# Nanobody mutations at a helical patch of a DAPG hydrolase PhiG domain protein

A phenylalanine on a helix sat in the middle of this site, surrounded by leucines, isoleucines and other aromatic residues. The target was a DAPG hydrolase PhiG domain-containing protein from a Gammaproteobacteria bacterium, and the binder was a 120-residue nanobody. All structures and binding changes here were predicted by a computational model, and none was measured.

Target sequence: MDLSKYKTPLSPLSASVTSSLSKEVVLMEFNDPSHSDEIVKLDILDGVYKDKKNSYFVKCTTLMQEVRPLMIDWWFAWHLPDSERYQLWHPLDHISSKLTQDRSNLNNDKERYIGINSYVEEYIGKKYSKLCISFLDPKEFGLGALDINTSTAICARVTDMETGVKIANLLHYVENNDIGSKMQSYFWLGNNLEHDNKLINSFLTYFSKIHFLKGLFINNKLAKDLLRHCYEEMNHLASFLPELYKDIGTSSNLDKSL

Starting nanobody: DVQLVESGGGLVQPGGSLRLSCAASGDLLSLPVVGWYRQAPGKQRELVATIDLLDTTDYADSVKGRFTISRDNAKNTVYLQMNSLRPEDTAVYYCNAIRASPERLFDQYWGQGTLVTVSS

Predicted structure:
């Protein structure tokens, strides 16, 4: 499949986005991902928030002209197994994406990615990372059933592959509107550090009490770089996804309503 | 590089006691968390007890009230006092320690293990 038509330069950020990126970090307590049903109803301004425990919450809003929520489900079903497709999303920061399980034979887009681990290499600012993105059922974030014609939610847990530490959660909550869709992206950094090894969990509990040490890995700069990365990747995705979906969208089971 | 050397294992009758020692080659104060694991034949390794630099301790339910973890910073040694031993405590006991690392968040170290056999 030739994707060269969609390999376009990264879309420039608007002045309003640039203004959001220069805001100072706001000190605010925030709920964990299990309360996402309440969080998505709040009118939270875009930016970076930090609690008393040096955990971070990042809010990013993207208006996606002509993008329908089902196209977002398709995008995650379609791009995850392939590094070239992942690179379309962010031509500068995305390096590789692969799965250990091939679900490309399934006809349902949500079944192709929910419950799957995706192994990615990417930059957030200058930081190179190897991550495992574990896609979760929206119920784990406290979200109820979503009507595929009007909304969708991408829910995940992020594990740092170098340490095996679960370092973040993310949510992309998508609702249709008159011009396409509104995506509200939420990131929780360091609010619940976990590892499968119990002694390492004891260390993480101790480590979280030592705010200086936590700041070496989870800090204002990382959170701001994540906010920029999210604006860049989602604005860029919106610039090509409608045409990409039209040209190579899914089988008769998923695309008949188009 | 930190080396951990366990000692004090052996054969003991049910109801008896043993004291395990884990000697660290470096400064014990550089190891924010130290714990004891055990592995019985044919079973997964399980966490038994932990101690941190704040002397906060935690225990598996199966040993709570019978085992006590402690540390002696001057001797660079962590101890596991095992009382009221039962046949199901039979296992190889491993010392495990975590050191903070500015580059990798943490480093993990394991000892070679010491065998405890509880048998009449």

Numbering runs sequentially along each chain and follows no antibody scheme. That central phenylalanine was the target's Phe203, and the starting nanobody contacted it through Pro32 and Val33 in CDR1 and Ile98, Ala100 and Phe106 in CDR3. Nearby, framework residue Tyr37 hydrogen-bonded to the target's Asn197 and the backbone of its Leu199. Each design below added one mutation to the parent, meaning the best design up to that point.

## Phe106→Asp

Phe106→Asp, in CDR3, brought a large predicted loss. The parent's ring had rested against the target's Thr163, Val165, Ile200 and Phe203, but with aspartate the model could not settle on a binding mode. A short, charged side chain probably covers little of this mostly nonpolar surface and is costly to strip of water.

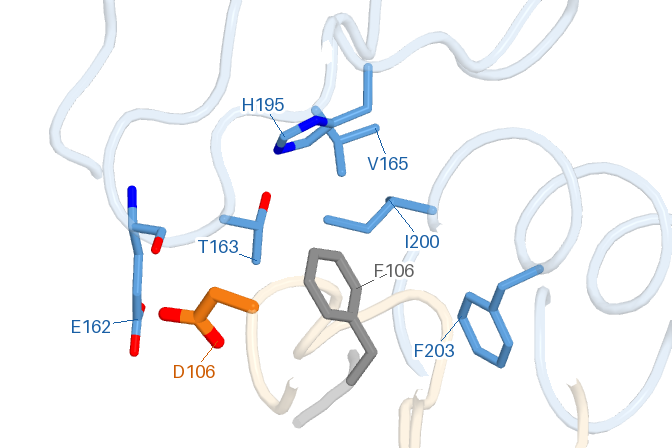
Phe106→Asp laid onto the parent's pose near the target's Thr163, Val165, Ile200 and Phe203, with the old side chain gray, the new one orange and target residues blue. Only one of the repeated predictions is pictured each time, with dashes for its possible hydrogen bonds; some don't hold up in repeat predictions, and the text doesn't count them.

## Pro102→Trp

The calculation disfavored Pro102→Trp, also in CDR3. Proline had only grazed the target's Phe217, and the tryptophan design had no reliable pose. So faint a contact does not explain the result, though proline's restricted backbone may have helped shape the loop.

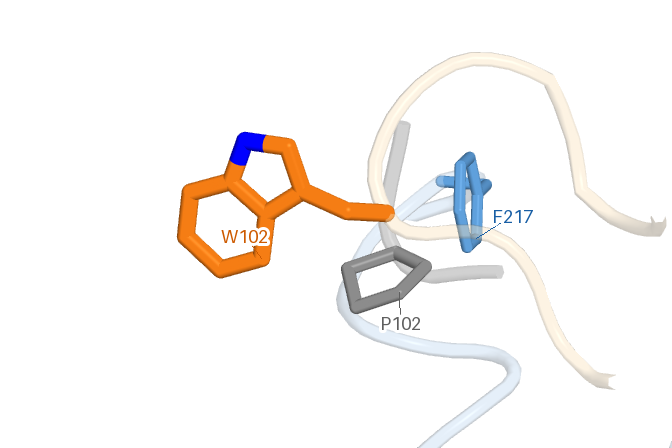
Pro102→Trp beside the target's Phe217.

## Ser101→Gly

Next door, Ser101→Gly underperformed badly in silico. Serine had hardly reached the target's Phe217, yet with glycine the complex could no longer be modelled with confidence. The contacts offer no explanation, but glycine's extra backbone freedom could have loosened CDR3.

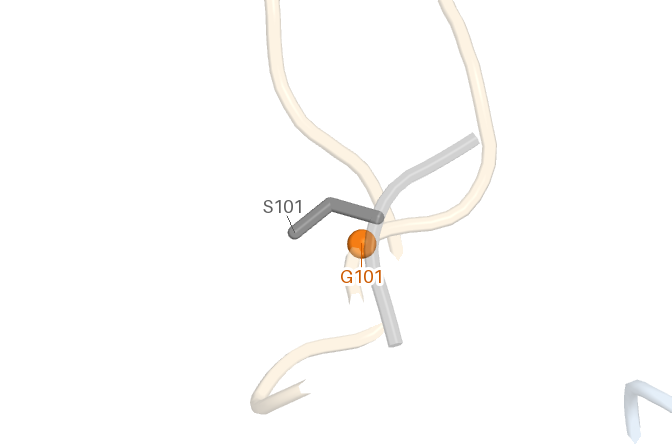
Ser101→Gly, with no target residue close enough to be drawn.

## Phe106→Glu

Phe106→Glu was predicted to be very harmful. The ring's contacts with the target's Thr163, Val165, Ile200 and Phe203 again gave way to an uncertain pose. Glutamate reaches farther than aspartate, but it still brings a carboxylate to a greasy patch, which probably cancelled any benefit of length.

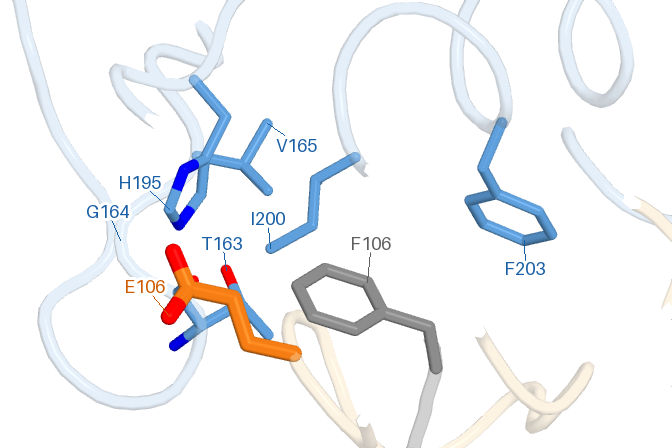
Phe106→Glu laid onto the parent's pose near the target's Thr163, Val165, Ile200 and Phe203.

## Leu54→Lys

In CDR2, Leu54→Lys was predicted to be harmless, with no clear benefit. Leucine had leaned on the target's Tyr206, whereas lysine found no stable partner, and the nanobody's Leu53 lost its hold on that tyrosine too. These contacts apparently contributed little. The starting design remained the parent.

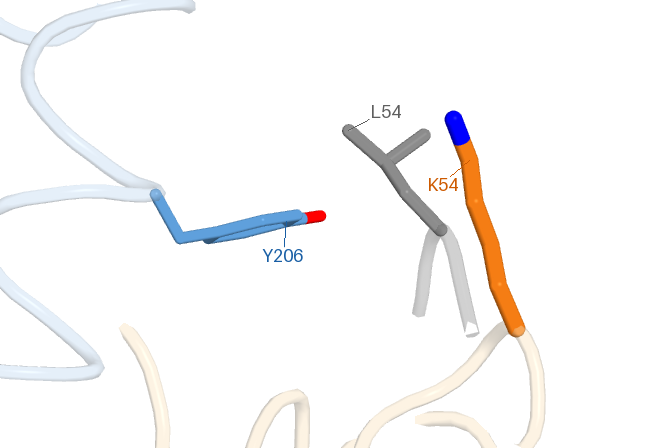
Leu54→Lys beside the target's Tyr206.

## Asn96→Pro

Asn96→Pro, at the base of CDR3, gave a predicted gain and became the new parent. Both side chains packed against the target's Leu199, while the nanobody's Thr50 lost its contact with that residue. With no new contact to credit, one plausible inference is that removing a polar amide from beside a leucine helped.

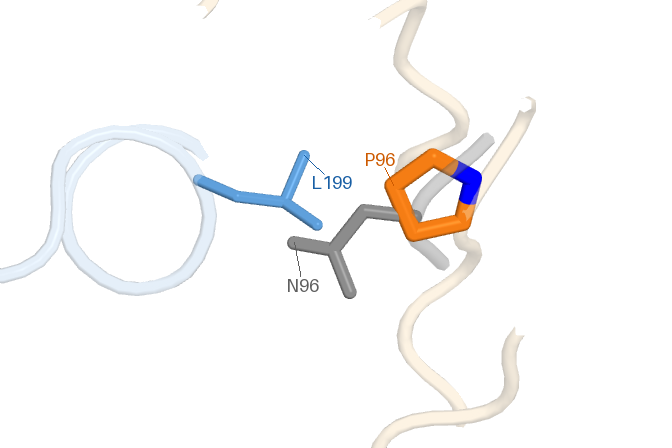
Asn96→Pro beside the target's Leu199.

## Ala100→Phe

The CDR3 mutation Ala100→Phe outperformed the parent in silico. Alanine had touched only the target's Phe203, but the new ring reached Phe207, Leu213, Leu216 and Phe217. The nanobody's Leu105 also picked up a contact with Phe203. A large aromatic side chain likely buried hydrophobic surface that a methyl group could not reach. Phe100 was carried forward alongside Pro96.

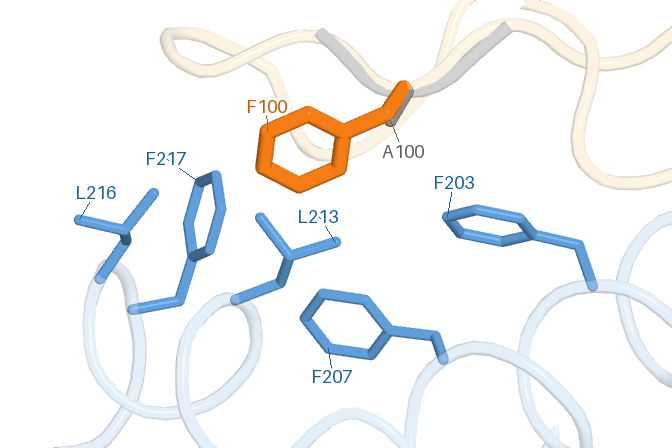
Ala100→Phe among the target's Phe203, Phe207, Leu213, Leu216 and Phe217.

## Gln108→Glu

Gln108→Glu, late in CDR3, made no real predicted difference and was not kept. Both residues just brushed the target's Asn197, Leu199 and Ile200. The charge was probably tolerated because a side chain at the rim can stay in water, unlike one pressed into the interface.

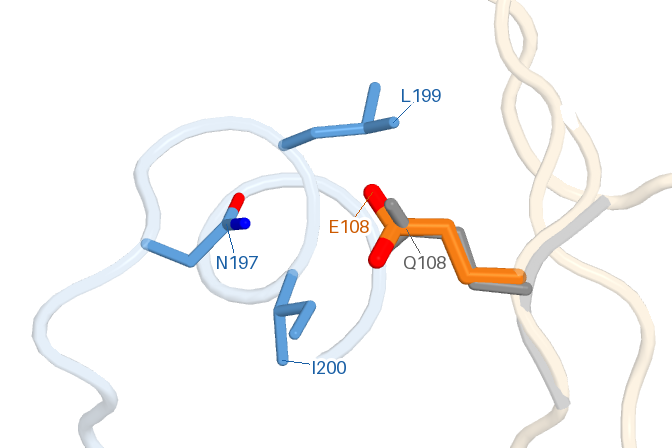
Gln108→Glu near the target's Asn197, Leu199 and Ile200.

## Pro96→Ala

Pro96→Ala came out about level with the parent in the calculation. Alanine made only marginal contact with the target's Leu199, where proline had packed. Meanwhile, the nanobody's Leu47 gained a contact with Leu199, and its Tyr37 made a hydrogen bond to the target's Asn197 that this parent lacked.

Those shifts may have compensated. The tie also suggests that the earlier gain owed more to having a small nonpolar residue here than to proline's rigidity. Pro96 stayed.

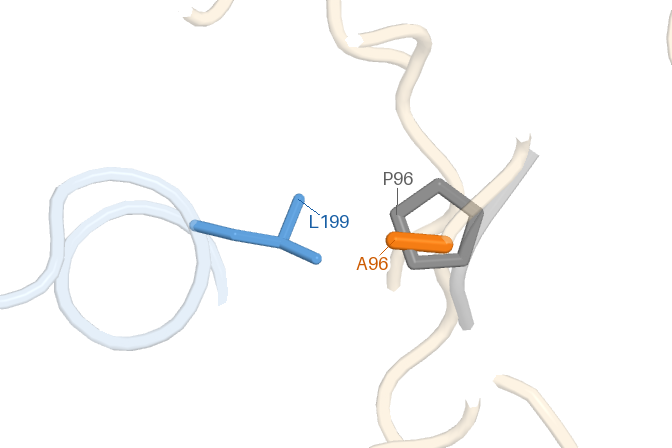
Pro96→Ala beside the target's Leu199.

## Leu54→Ile

The calculation neither favored nor disfavored Leu54→Ile, so leucine was retained. Like lysine, isoleucine failed to keep the CDR2 contact with the target's Tyr206. Two chemically different replacements had now given it up at no clear predicted cost, pointing to a permissive position.

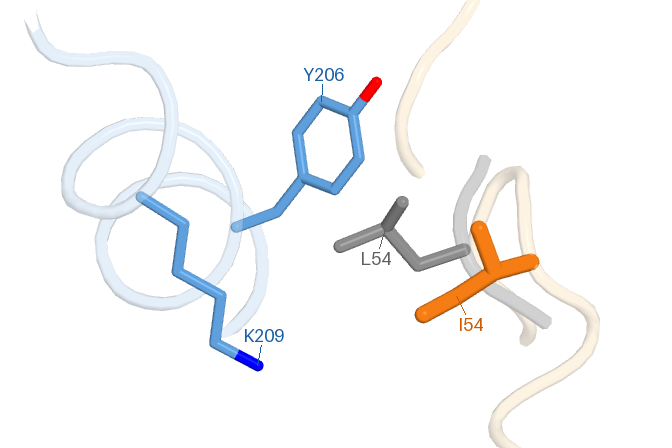
Leu54→Ile near the target's Tyr206 and Lys209.

## Pro32→Trp

In CDR1, Pro32→Trp was predicted to be helpful, and it joined Pro96 and Phe100 in the parent. Tryptophan kept proline's contacts with the target's Phe203 and Tyr206 and extended to Phe207, Ile210 and Leu213. Its broad indole ring seems well suited to spanning these aromatic and aliphatic side chains.

Other nanobody residues adjusted. Phe100 gained the target's Phe203 and lost Leu216, Phe106 lost Val165, and Asp52 lost a contact with Tyr206. The wider coverage from CDR1 apparently outweighed those losses.

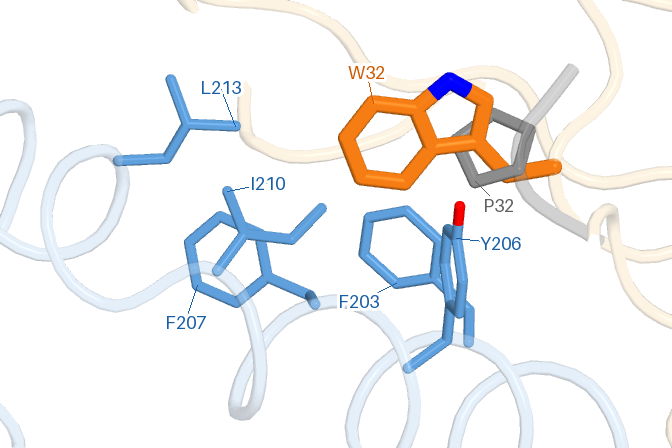
Pro32→Trp among the target's Phe203, Tyr206, Phe207, Ile210 and Leu213.

## Phe100→Lys

A steep predicted loss followed Phe100→Lys. The CDR3 ring had nestled among the target's Phe203, Phe207, Leu213 and Phe217, and the lysine design yielded no trustworthy pose. Lysine has a hydrocarbon stem, but its charged tip would presumably find no compensating partner in this cluster.

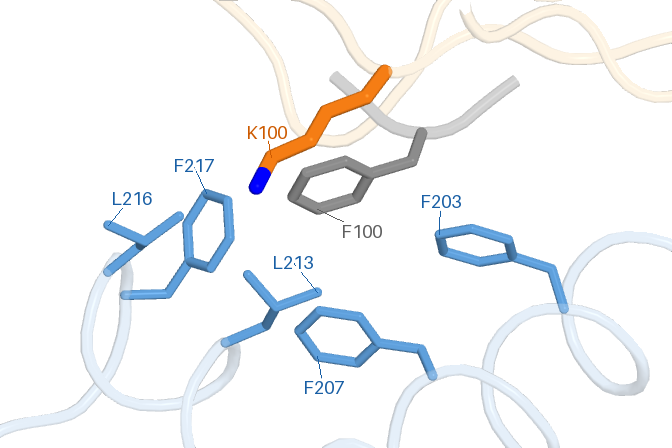
Phe100→Lys laid onto the parent's pose near the target's Phe203, Phe207, Leu213, Leu216 and Phe217.

## Phe100→Ile

Phe100→Ile was strongly disfavored by the calculation. Isoleucine still met the target's Phe203, Phe207 and Leu213, but no longer Phe217. The effects spread through the nanobody: Trp32 lost the target's Tyr206 and Phe207, and Leu105 lost Phe203. Restored contacts from Thr50 to Leu199 and from Phe106 to Val165 did not make up the difference.

Hydrophobicity alone was evidently insufficient. Taken with alanine and lysine, this suggests that position 100 benefited from a ring's reach and flat shape, which may also have supported its neighbors.

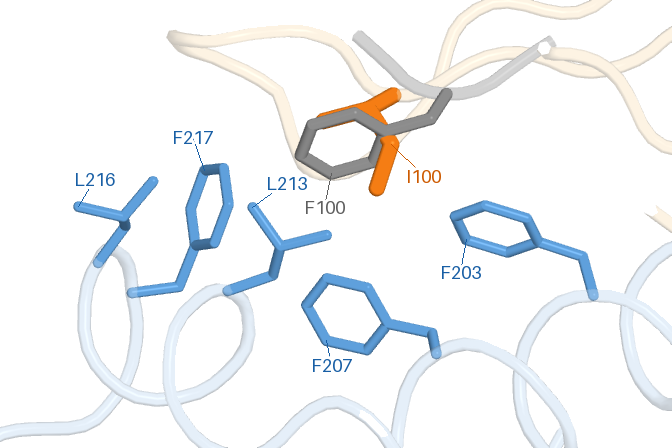
Phe100→Ile among the target's Phe203, Phe207, Leu213, Leu216 and Phe217.

## Phe106→Leu

Phe106→Leu underperformed the parent by a wide margin in silico. Leucine held on to the target's Ile200 and Phe203 but lost Thr163. That looks like a small change for so large an effect, and the contacts explain it only in part. Since leucine is uncharged, the losses with aspartate and glutamate may also have reflected the missing ring.

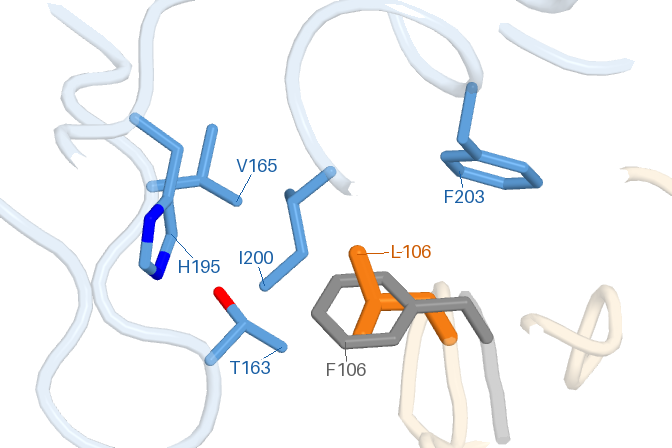
Phe106→Leu near the target's Thr163, Val165, Ile200 and Phe203.

## Ile98→Trp

For Ile98→Trp, in CDR3, the predicted loss was large. Isoleucine had fitted against the target's Leu199 and Phe203, whereas tryptophan left the binding mode unresolved. This central position was probably already full, with no room for an indole.

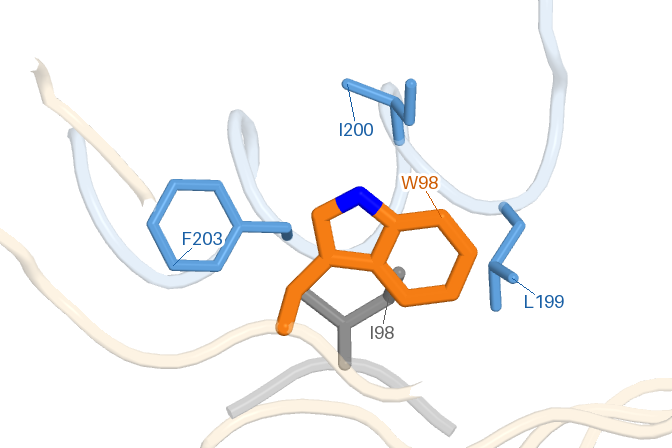
Ile98→Trp near the target's Leu199, Ile200 and Phe203.

## Gly35→Tyr

Gly35→Tyr, at the end of CDR1, was predicted to be severely harmful. Glycine had lain just within reach of the target's Leu199, and no dependable complex emerged with tyrosine. The lack of a side chain may have been what made room for the target's helix, so a light contact need not mean vacant space.

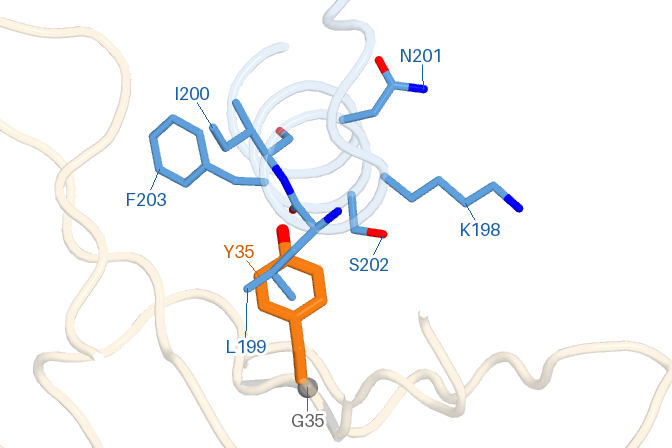
Gly35→Tyr laid onto the parent's pose near the target's Lys198, Leu199, Ser202 and Phe203.

## The resulting nanobody

The best design combined Pro32→Trp, Asn96→Pro and Ala100→Phe. It far outperformed the starting nanobody in silico, and its interface was modelled with confidence.

Final nanobody: DVQLVESGGGLVQPGGSLRLSCAASGDLLSLWVVGWYRQAPGKQRELVATIDLLDTTDYADSVKGRFTISRDNAKNTVYLQMNSLRPEDTAVYYCPAIRFSPERLFDQYWGQGTLVTVSS

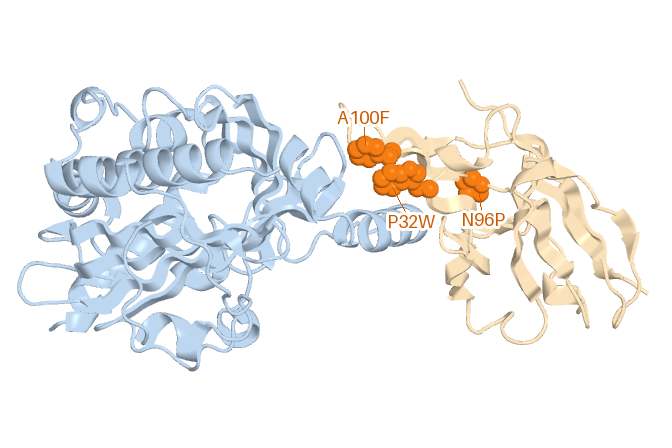
The whole final complex, with the target pale blue, the nanobody pale orange and the side chains that differ from the start shown as orange spheres.

## What this target wants from a binder

The predictions favored broad hydrophobic coverage of the target's Phe203 and its neighbors, carried by aromatic residues in the nanobody. Trp32 spanned the target's Phe203, Tyr206, Phe207, Ile210 and Leu213. Phe100 reached from Phe203 toward Phe217, with Leu105 alongside, and Phe106 covered Thr163, Ile200 and Phe203. At nanobody positions 100 and 106, both charged and aliphatic replacements for phenylalanine were strongly disfavored.

Around the target's Leu199, the calculation preferred compact residues: proline or alanine at nanobody position 96, isoleucine over tryptophan at 98, and glycine over tyrosine at 35. The nanobody's Val33 and Tyr37 also packed there, the latter hydrogen-bonding to the target's Asn197, though neither was mutated.

The predictions also favored leaving the nanobody's Ser101 and Pro102 alone despite their faint contacts, while positions 54 and 108 tolerated the changes tried, including charge. On this computed evidence, the things to avoid are charge in the hydrophobic core, smaller substitutes for its rings, and extra bulk next to the target's Leu199.